Scientist: This site on the bacterial mRNA interferase MqsR mixes charged side chains, small hydrophobic groups and exposed loop backbone. How can an antibody cover such a surface while compensating its polar groups for the water they lose?

The target is: MEKRTPHCKLTMVKTLVEAGKVRTTHAARGGANELGFAFSDMLDVVMALTSADFYKSMTTHADHTVWQDVYRPSTQAGDVYLKLTVIDDVLIVSFKEL

The starting antibody Fv is: VH: QVQLVQSGAEVKKPGASVKVSCKASGYTSTAYIMHWVRQAPGQGLEWMGRIKFKNGKTKYAPRLQDRVTMTRDTSTSTVYMELSSLRSEDTAVYYCARPVNYGGQLKSVWGQGTTVTVSS VL: DVVMTQSPLSLPVTLGQPASISCKSSQSLLEDGYHNKLNWFQQRPGQSPRRLIYKASNRFSGVPDRFSGSGSGTDFTLKISRVEAEDVGVYYCMQDLQFPYTFGQGTRLEIK

This is the structural model for those sequences.
Amino acid sequence: MEKRTPHCKLTMVKTLVEAGKVRTTHAARGGANELGFAFSDMLDVVMALTSADFYKSMTTHADHTVWQDVYRPSTQAGDVYLKLTVIDDVLIVSFKEL
Amino acid sequence: QVQLVQSGAEVKKPGASVKVSCKASGYTSTAYIMHWVRQAPGQGLEWMGRIKFKNGKTKYAPRLQDRVTMTRDTSTSTVYMELSSLRSEDTAVYYCARPVNYGGQLKSVWGQGTTVTVSS
Amino acid sequence: DVVMTQSPLSLPVTLGQPASISCKSSQSLLEDGYHNKLNWFQQRPGQSPRRLIYKASNRFSGVPDRFSGSGSGTDFTLKISRVEAEDVGVYYCMQDLQFPYTFGQGTRLEIK
């Protein structure tokens, strides 16, 4: 399923990131590393997000009750496909060259 | 703060090549794209190409593709732009430029420019 | 190649007054129906260019809020709400939707 509105408020996402409540999947970390991004660089990208960067929200294949928000920000390393969700913390699910 | 320092001015004859360097200082991250833009005297800006610093992948403007090569040296944080088979219309100031993200704030950083003069 | 056309090419403005610069592209810059791949650059006299705006309306860090970008598709505008002496220079739009990236011809902003 997809929708054109964020599932999680960006302000809440940023508050959690500032509190250190953020992690990545192995795939997201690998994609960031291919672009030369350290973990702190990934967090800087999340903190620079605006609503204008929002692309869509979508459910996972495994669980249609879990929503993930997709952003397409411009970064210092080019345009990025960034997918995140909030469980108890922010999980960066995808981080890759667009 | 990140600074981009370019190599000095060059005077070349038609048919020669020029290699301009752009060295980043005050920064060690490899997560960036470097663009090259040139400006002929009294003219506007022309995008020449870009290089991804981490993996060296390039894209060039098609009208320059046969003559331009961009490379990088990760050990010195330096990007190079080489233009071959120079013509008088290649006389321009050549700039390197990149965005930088400082804790969630994007900033535009440009080198000082390198004047290349091609004359017979 | 995407052609970028600016108007006016010369823009004399009184200090403290607004300025508006138009940029039109030969094709839509809207990527996948979501983001406009349009940038604005400033080049002060004797200086390197700097990027002011990306994705049509997002300011780079250190760019004063008197600069605003707007528009979508093929028609874009850069506005300066109150022109200051430091704003003198040449302004360029640029598209980064597709290679090669291309600039407009530039608009020279001068104080009357």
């Amino acid at each position: 399923m997809e929708k054109r509105t964020p599932h999680c408020k960006l302000t809440m996402v940023k508050t959690l990131v500032e509190a250190g409540k953020v992690r990545t999947t192995h795939a997201a970390r690998g994609g960031a590393n291919e672009l030369g991004f350290a973990f702190s660089d990934m967090l800087d990208v999340v903190m620079a997000l605006t609503s204008a960067d929002f692309y869509k929200s979508m459910t996972t294949h495994a669980d249609h009750t879990v929503w993930q928000d997709v952003y397409r920000p411009s970064t210092q390393a080019g345009d990025v496909y960034l997918k995140l969700t909030v469980i108890d913390d922010v999980l960066i699910v995808s981080f890759k060259e667009l | 703060q990140v600074q981009l320092v370019q190599s000095g001015a060059e005077v070349k004859k038609p048919g020669a090549s020029v290699k301009v360097s752009c060295k980043a200082s005050g920064y060690t991250s490899t997560a960036y794209i470097m663009h090259w833009v040139r400006q002929a005297p009294g003219q506007g800006l022309e995008w020449m190409g870009r290089i991804k610093f981490k993996n060296g992948k390039t894209k060039y403007a098609p009208r320059l593709q046969d003559r331009v090569t961009m490379t990088r040296d990760t050990s010195t944080s330096t990007v190079y732009m080489e233009l071959s088979s120079l013509r008088s219309e290649d006389t321009a100031v050549y700039y390197c430029a990149r965005p930088v993200n400082y804790g969630g704030q994007l900033k535009s950083v440009w080198g000082q420019g390198t004047t290349v003069t091609v004359s017979s | 190649d995407v052609v970028m056309t600016q108007s006016p090419l010369s823009l004399p403005v009184t200090l403290g007054q607004p300025a508006s610069i138009s940029c039109k592209s030969s094709q839509s810059l809207l990527e996948d129906g979501y983001h406009n791949k349009l940038n604005w650059f400033q080049q002060r006299p004797g200086q390197s260019p700097r990027r002011l705006i990306y994705k049509a309306s997002n300011r780079f860090s250190g760019v004063p809020d008197r600069f605003s970008g707007s528009g979508s598709g093929t028609d874009f505008t850069l506005k300066i709400s109150r022109v200051e002496a430091e704003d003198v220079g040449v302004y360029y739009c640029m598209q980064d939707l597709q290679f090669p990236y291309t600039f407009g011809q530039g608009t020279r902003l001068e104080i009357k």

Colleague: All the structures and outcomes here are predicted, not measured. Numbering runs sequentially along each chain. HC and LC mark the antibody's heavy and light chains, and numbered residues without either label belong to MqsR. Each variant is built on and compared with the reference, the best design so far.

Scientist: HC Ala31, in CDR-H1, rests against the target's Gly36 and Phe37. What does HC p.Ala31Arg do?

Colleague: It is computed to be strongly unfavorable. The model cannot place the antibody reliably, so there are no contacts to interpret. Perhaps this spot cannot accommodate such a long, charged side chain.

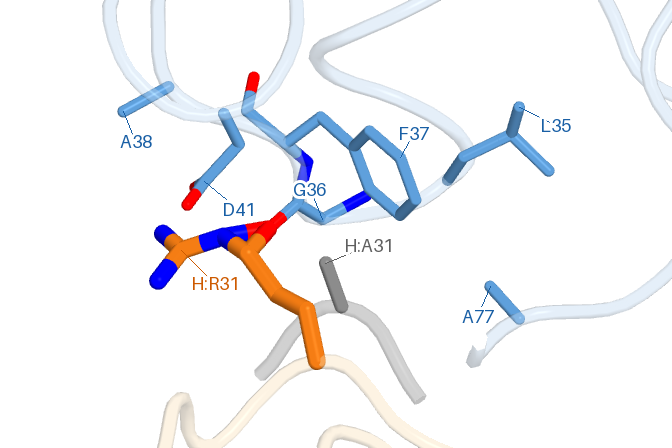
HC p.Ala31Arg near Gly36 and Phe37, with the old side chain gray, the new one orange and target residues blue. Here and below, any dashes link polar atoms that lie close in one sampled model; a bond that most other predictions lack is treated as absent in the text.

Scientist: What about HC p.Ala31Thr + HC p.Gly103Glu + LC p.Glu31Asp? HC Gly103 grazes Asp44, while LC Glu31 forms a salt bridge with Arg72 close to Asp79.

Colleague: That is a poorer predicted binder. HC Thr31 adds hydrogen bonds and LC Asp31 keeps the bridge, but HC Glu103 finds no stable partner. An acid near Asp44 may be repelled, though the replacements cannot be judged separately.

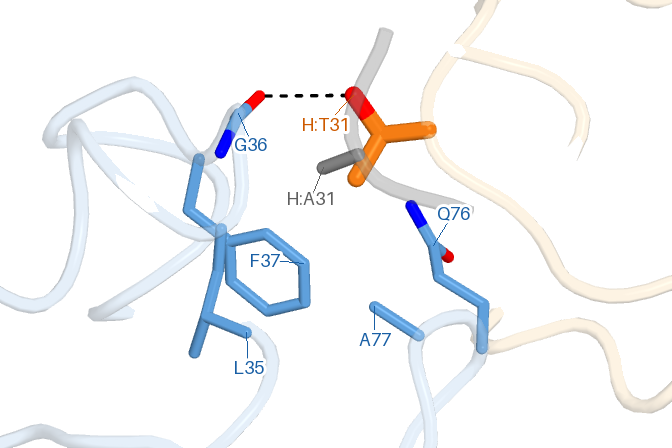
HC p.Ala31Thr beside Gly36, Phe37 and Gln76.

Scientist: In CDR-H3, HC Asn101 lies against Asp44. How does HC p.Asn101Ile fare?

Colleague: It is expected to help, and becomes the reference. Isoleucine retains Asp44 and reaches Val45 and Ala48 on the helix, plus Thr75 in a neighboring loop. A branched hydrocarbon probably suits their nonpolar surfaces better than an amide does.

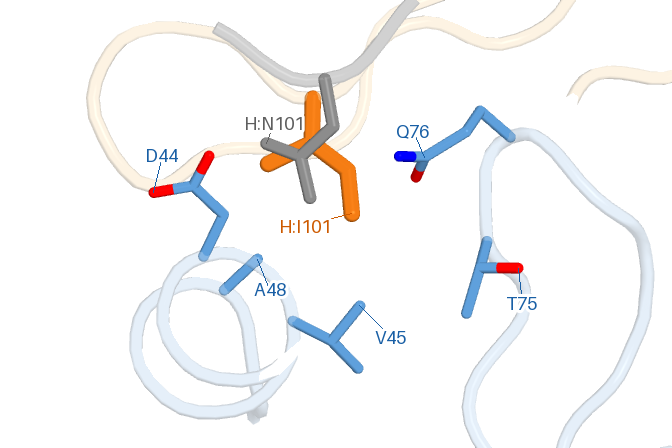
HC p.Asn101Ile with Asp44, Val45, Ala48 and Thr75.

Scientist: Nearby, HC Pro99 now sits against Thr75 and Gln76. What happens with HC p.Pro99Asn?

Colleague: The variant is more likely to bind, by the model, and is carried forward. Asparagine only brushes those residues, so contacts do not explain the gain. Removing proline's ring may let the loop settle differently.

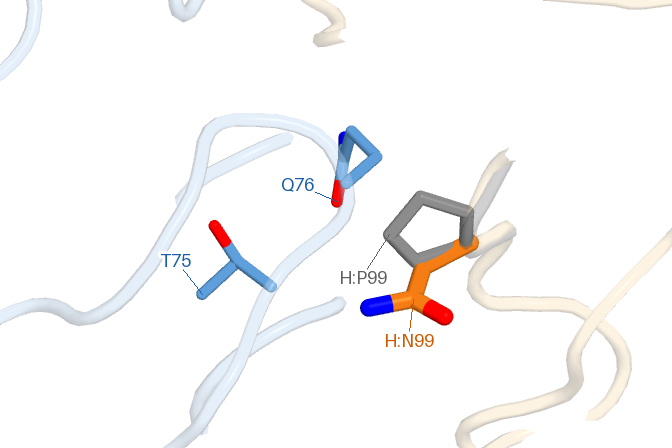
HC p.Pro99Asn beside Thr75 and Gln76.

Scientist: HC Ala31 still meets Gly36 and Phe37. And HC p.Ala31Leu?

Colleague: It is about level by the score, so alanine stays. Leucine additionally reaches Asp41, Gln76 and Ala77, but HC Tyr32 loses Gln76 and HC Ile101 loses Thr75. Some bulk seems tolerable, with gains and losses perhaps cancelling.

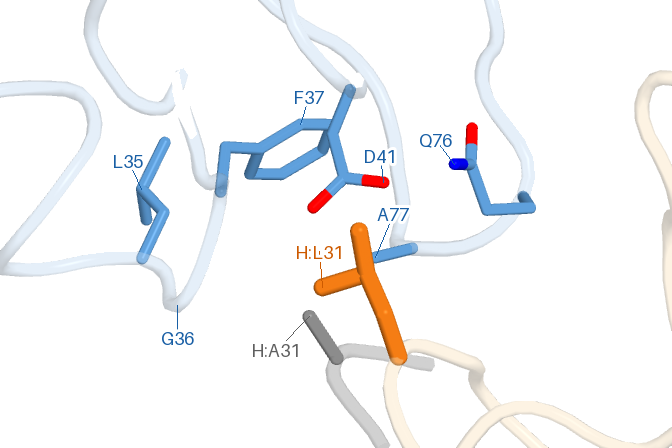
HC p.Ala31Leu among Gly36, Phe37, Asp41, Gln76 and Ala77.

Scientist: HC Ile101 spans Asp44, Val45, Ala48 and Thr75. What of its isomer, through HC p.Ile101Leu?

Colleague: That is expected to hurt. Leucine holds only Val45 and Ala48, and the salt bridge between LC Lys55 and Asp53 disappears. Shape seems to matter beyond hydrophobicity: isoleucine branches closer to the backbone.

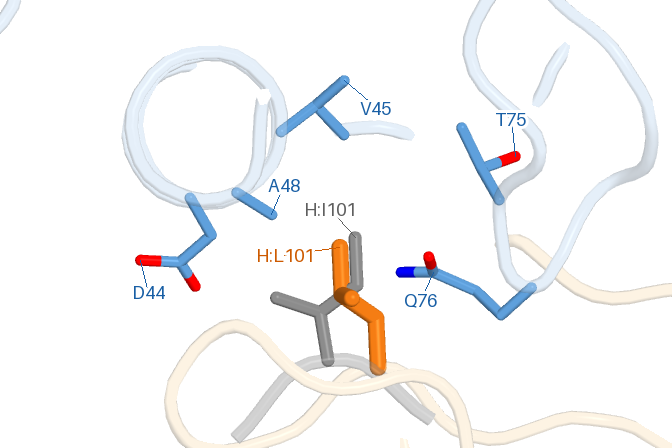
HC p.Ile101Leu facing Asp44, Val45, Ala48 and Thr75.

Scientist: Consider HC p.Lys54Thr + HC p.Ile101His + HC p.Gly104Met. Besides that same isoleucine, it replaces a CDR-H2 lysine touching Gly36 and a glycine skimming Met47 and Ala48.

Colleague: This is a much poorer predicted binder. HC Thr54 hydrogen-bonds to the Leu35 backbone and HC Met104 meets Met47, but HC His101 engages Gln76 instead of the helix. Losing isoleucine's packing is a plausible cause, although it is not isolated here.

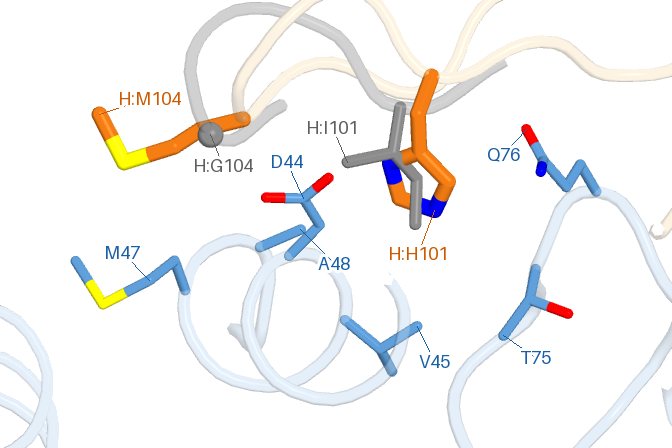
HC p.Ile101His + HC p.Gly104Met near Val45, Met47, Ala48 and Gln76.

Scientist: HC Tyr32 leans on Gln76, HC Lys52 pairs with Glu97, and HC Lys54 touches Gly36. What follows from HC p.Tyr32Ile + HC p.Lys52Asp + HC p.Lys54Arg?

Colleague: By the model, it is far less likely to bind. HC Arg54 reaches Glu34 and Leu35, but HC Ile32 hardly meets Gln76 and HC Asp52 has no lasting contact. Reversing the charge opposite Glu97 removes a salt bridge and probably contributes, though the other replacements may too.

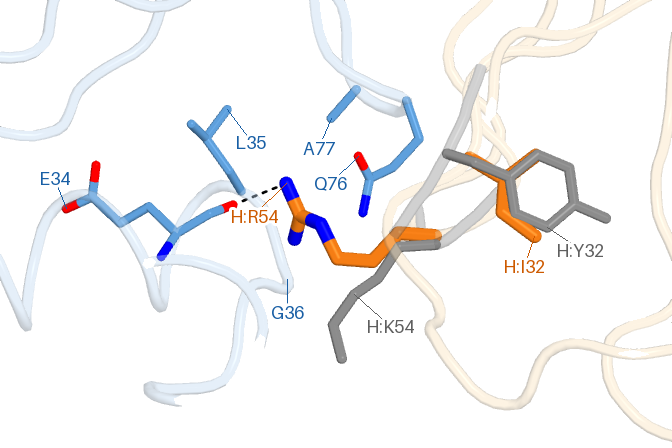
HC p.Tyr32Ile + HC p.Lys54Arg with Glu34, Leu35 and Gln76.

Scientist: HC Leu106, in CDR-H3, covers Ser74 and Thr75. How about HC p.Leu106Gln?

Colleague: It is computed to be unfavorable. Glutamine hydrogen-bonds to the Ser74 backbone but gives up the packing, and HC Ile101 loses Ala48. The new bond may not repay the cost of stripping water from an amide.

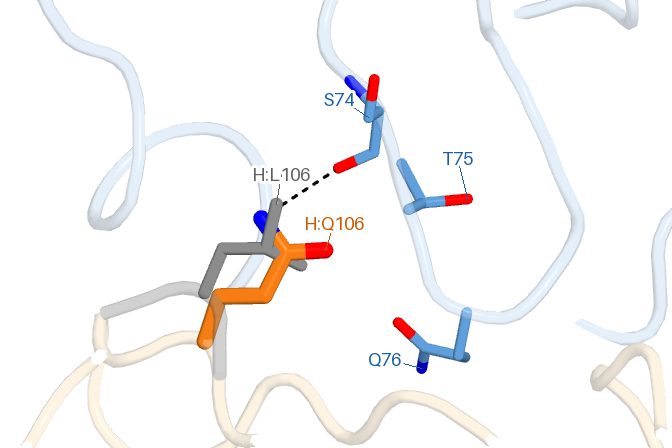
HC p.Leu106Gln beside Ser74 and Thr75.

Scientist: Take HC p.Ser29Thr + LC p.Glu31Gln + LC p.His35Asn. In the reference, HC Ser29 grazes Asp41 and Gln76, and LC Glu31 grazes Arg72 and Leu98. LC His35 touches Asp53 and hydrogen-bonds to the backbone of Ala52 and Phe54.

Colleague: The combination is inferior by the score. HC Thr29 remains peripheral and LC Gln31 hydrogen-bonds to Arg72, while LC Asn35 merely brushes it. Losing histidine's backbone bonds could explain this, but the effects are entangled.

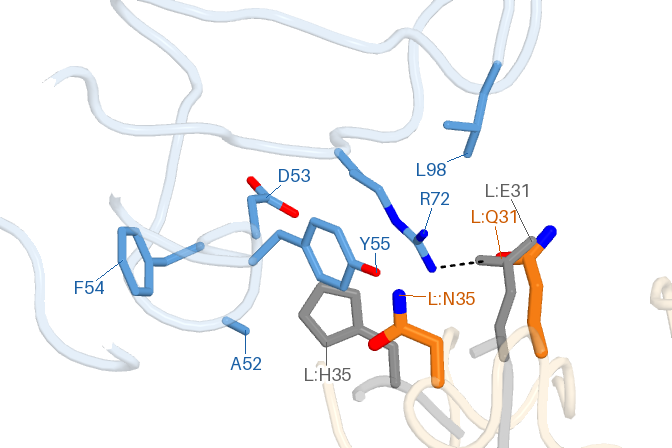
LC p.Glu31Gln + LC p.His35Asn near Ala52, Asp53, Phe54 and Arg72.

Scientist: And HC p.Asn99Asp + HC p.Ile101Val + LC p.Tyr34Leu? The asparagine skims Thr75 and Gln76, the isoleucine links the helix to Thr75, and the CDR-L1 tyrosine lies against Arg4 and Tyr55.

Colleague: Together they are expected to hurt. HC Asp99 still makes little contact, HC Val101 gains Gln76 but loses Ala48, and LC Leu34 keeps only Tyr55. Reduced packing or the added negative charge might be responsible.

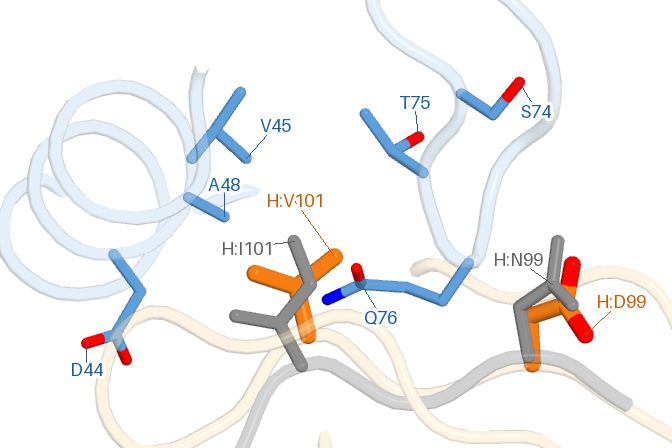
HC p.Asn99Asp + HC p.Ile101Val with Asp44, Val45, Ala48, Thr75 and Gln76.

Scientist: LC Lys55, in CDR-L2, forms a salt bridge with Asp53 and hydrogen-bonds to the Arg72 backbone. What does LC p.Lys55Gln do?

Colleague: It gives a poorer predicted binder. Glutamine makes neither interaction, only glancing contacts with Asp53, Arg72 and Ser74. Lysine's reach and positive charge apparently suit this acidic neighborhood.

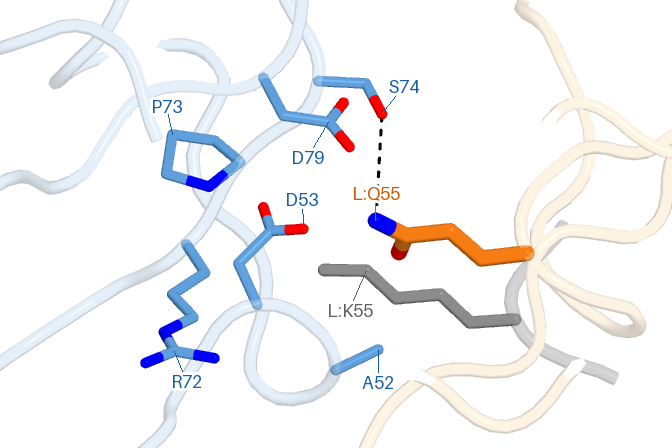
LC p.Lys55Gln among Asp53, Arg72, Ser74 and Asp79.

Scientist: In the same loop, LC Asn58 rests on Ala52. What about LC p.Asn58Val?

Colleague: It is computed to be roughly neutral, and is not kept. Valine also rests on Ala52, suggesting that this contact does not depend on an amide.

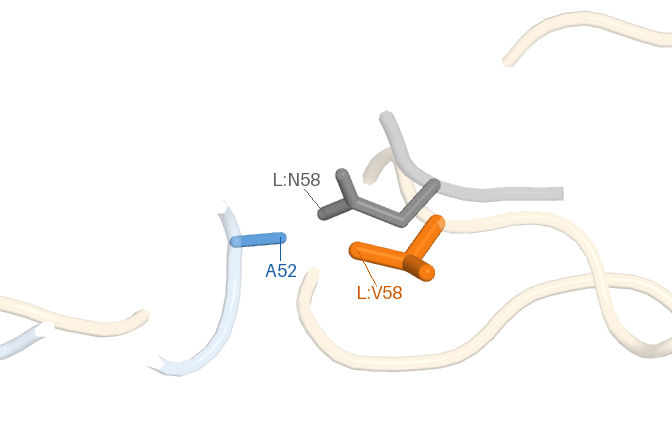
LC p.Asn58Val beside Ala52.

Scientist: HC Asn99 has just a light touch on Thr75 and Gln76. How does HC p.Asn99Leu compare?

Colleague: It is far inferior by the score. Leucine finds no consistent contact, and HC Ile101 loses Asp44, Val45 and Ala48 as HC Val100 and HC Tyr102 move onto the target. This position probably governs how CDR-H3 presents its other side chains.

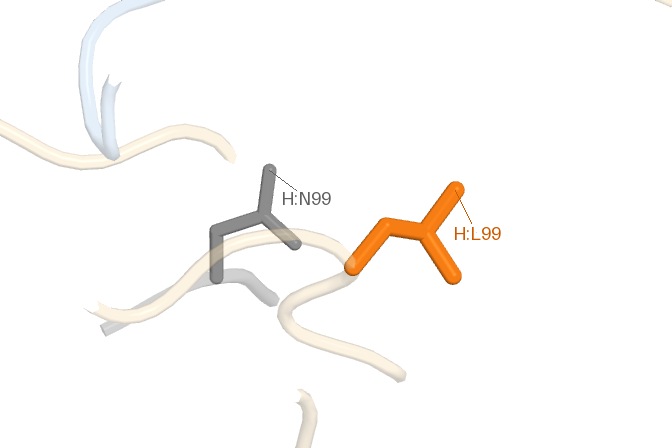
HC p.Asn99Leu, with the old binder laid onto the new pose and no target residue near enough to draw.

Scientist: What comes of HC p.Lys52Arg + HC p.Lys54His + LC p.Tyr34Phe? The lysines respectively pair with Glu97 and touch Gly36, while the tyrosine meets Arg4 and Tyr55.

Colleague: This is a better predicted binder and becomes the reference. HC Arg52 keeps the Glu97 bridge and hydrogen-bonds to the Ala77 backbone. HC His54 hydrogen-bonds to backbone along Glu34, Leu35 and Gly36, and LC Phe34 nestles against Asp53, Phe54, Tyr55 and Arg72. Elsewhere, HC Ser29 bonds to Asp41, while LC Lys55 bonds to Ser74 and switches its bridge from Asp53 to Asp79. Backbone recognition and aromatic packing may both contribute, but no single replacement can take the credit.

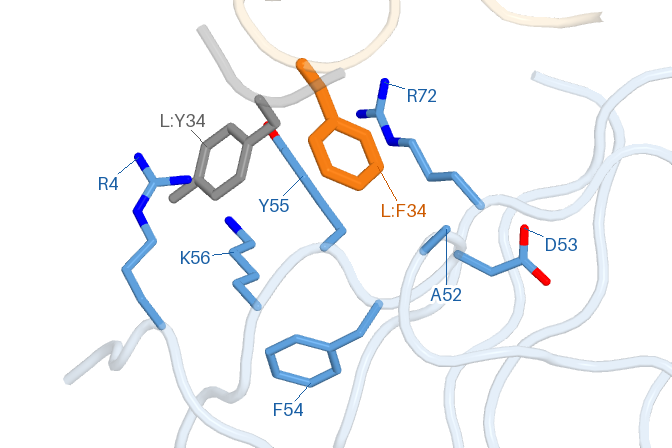
LC p.Tyr34Phe with Arg4, Asp53, Phe54, Tyr55 and Arg72.

Scientist: In this reference, HC Asn99 still only skims Thr75 and Gln76. What about HC p.Asn99Pro?

Colleague: Restoring proline is computed to be unfavorable. It packs against Gln76, so closer contact is not enough. As before, loop conformation is a possible explanation, and asparagine stays.

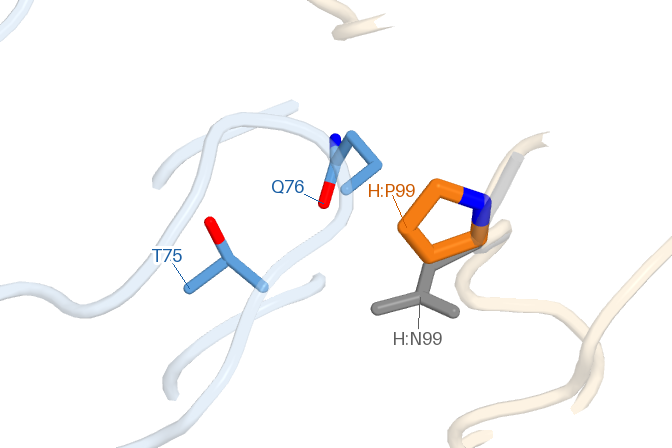
HC p.Asn99Pro beside Thr75 and Gln76.

Scientist: Which design is best overall?

Colleague: It carries HC p.Lys52Arg + HC p.Lys54His + HC p.Pro99Asn + HC p.Asn101Ile + LC p.Tyr34Phe. It is a far better predicted binder than the start, with a confidently modelled interface.

Its sequences are: VH: QVQLVQSGAEVKKPGASVKVSCKASGYTSTAYIMHWVRQAPGQGLEWMGRIRFHNGKTKYAPRLQDRVTMTRDTSTSTVYMELSSLRSEDTAVYYCARNVIYGGQLKSVWGQGTTVTVSS VL: DVVMTQSPLSLPVTLGQPASISCKSSQSLLEDGFHNKLNWFQQRPGQSPRRLIYKASNRFSGVPDRFSGSGSGTDFTLKISRVEAEDVGVYYCMQDLQFPYTFGQGTRLEIK

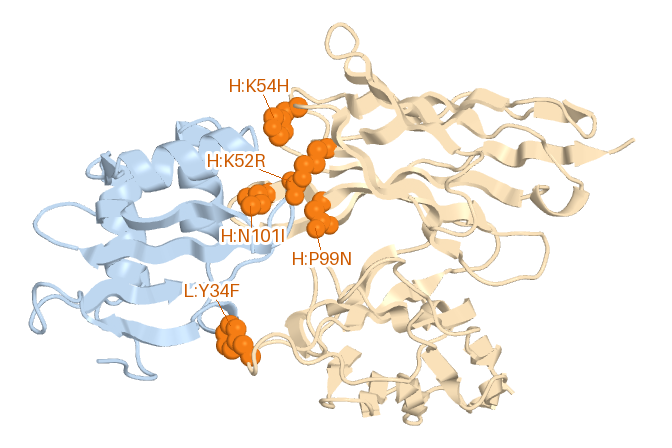
The whole final complex, with MqsR pale blue, the antibody pale orange and side chains that differ from the start as orange spheres.

Scientist: So what does this target want from a binder?

Colleague: The predictions favor well-fitted hydrophobic side chains in CDR-H3: HC Ile101 across Asp44, Val45, Ala48 and Thr75, and HC Leu106 over Ser74 and Thr75. HC Asn99 seems to support them indirectly. Around these, they favor positive charges facing target acids, with HC Arg52 at Glu97 and LC Lys55 near Asp53 and Asp79. HC Arg52, the backbone-binding HC His54 and the aromatic LC Phe34 are supported only as a set. The modelled interface also retains the HC Ile33 backbone bond to Gln76, the LC His35 bond to Ala52 and the LC Lys37 bridge to Asp79, none tested alone.

The predictions discourage arginine at HC 31, proline or leucine at HC 99, leucine at HC 101, and glutamine at HC 106 or LC 55. New acids at HC 52, 99 and 103 appear only in unfavorable combinations. Extra contacts seem to offer little when they displace the CDR-H3 packing.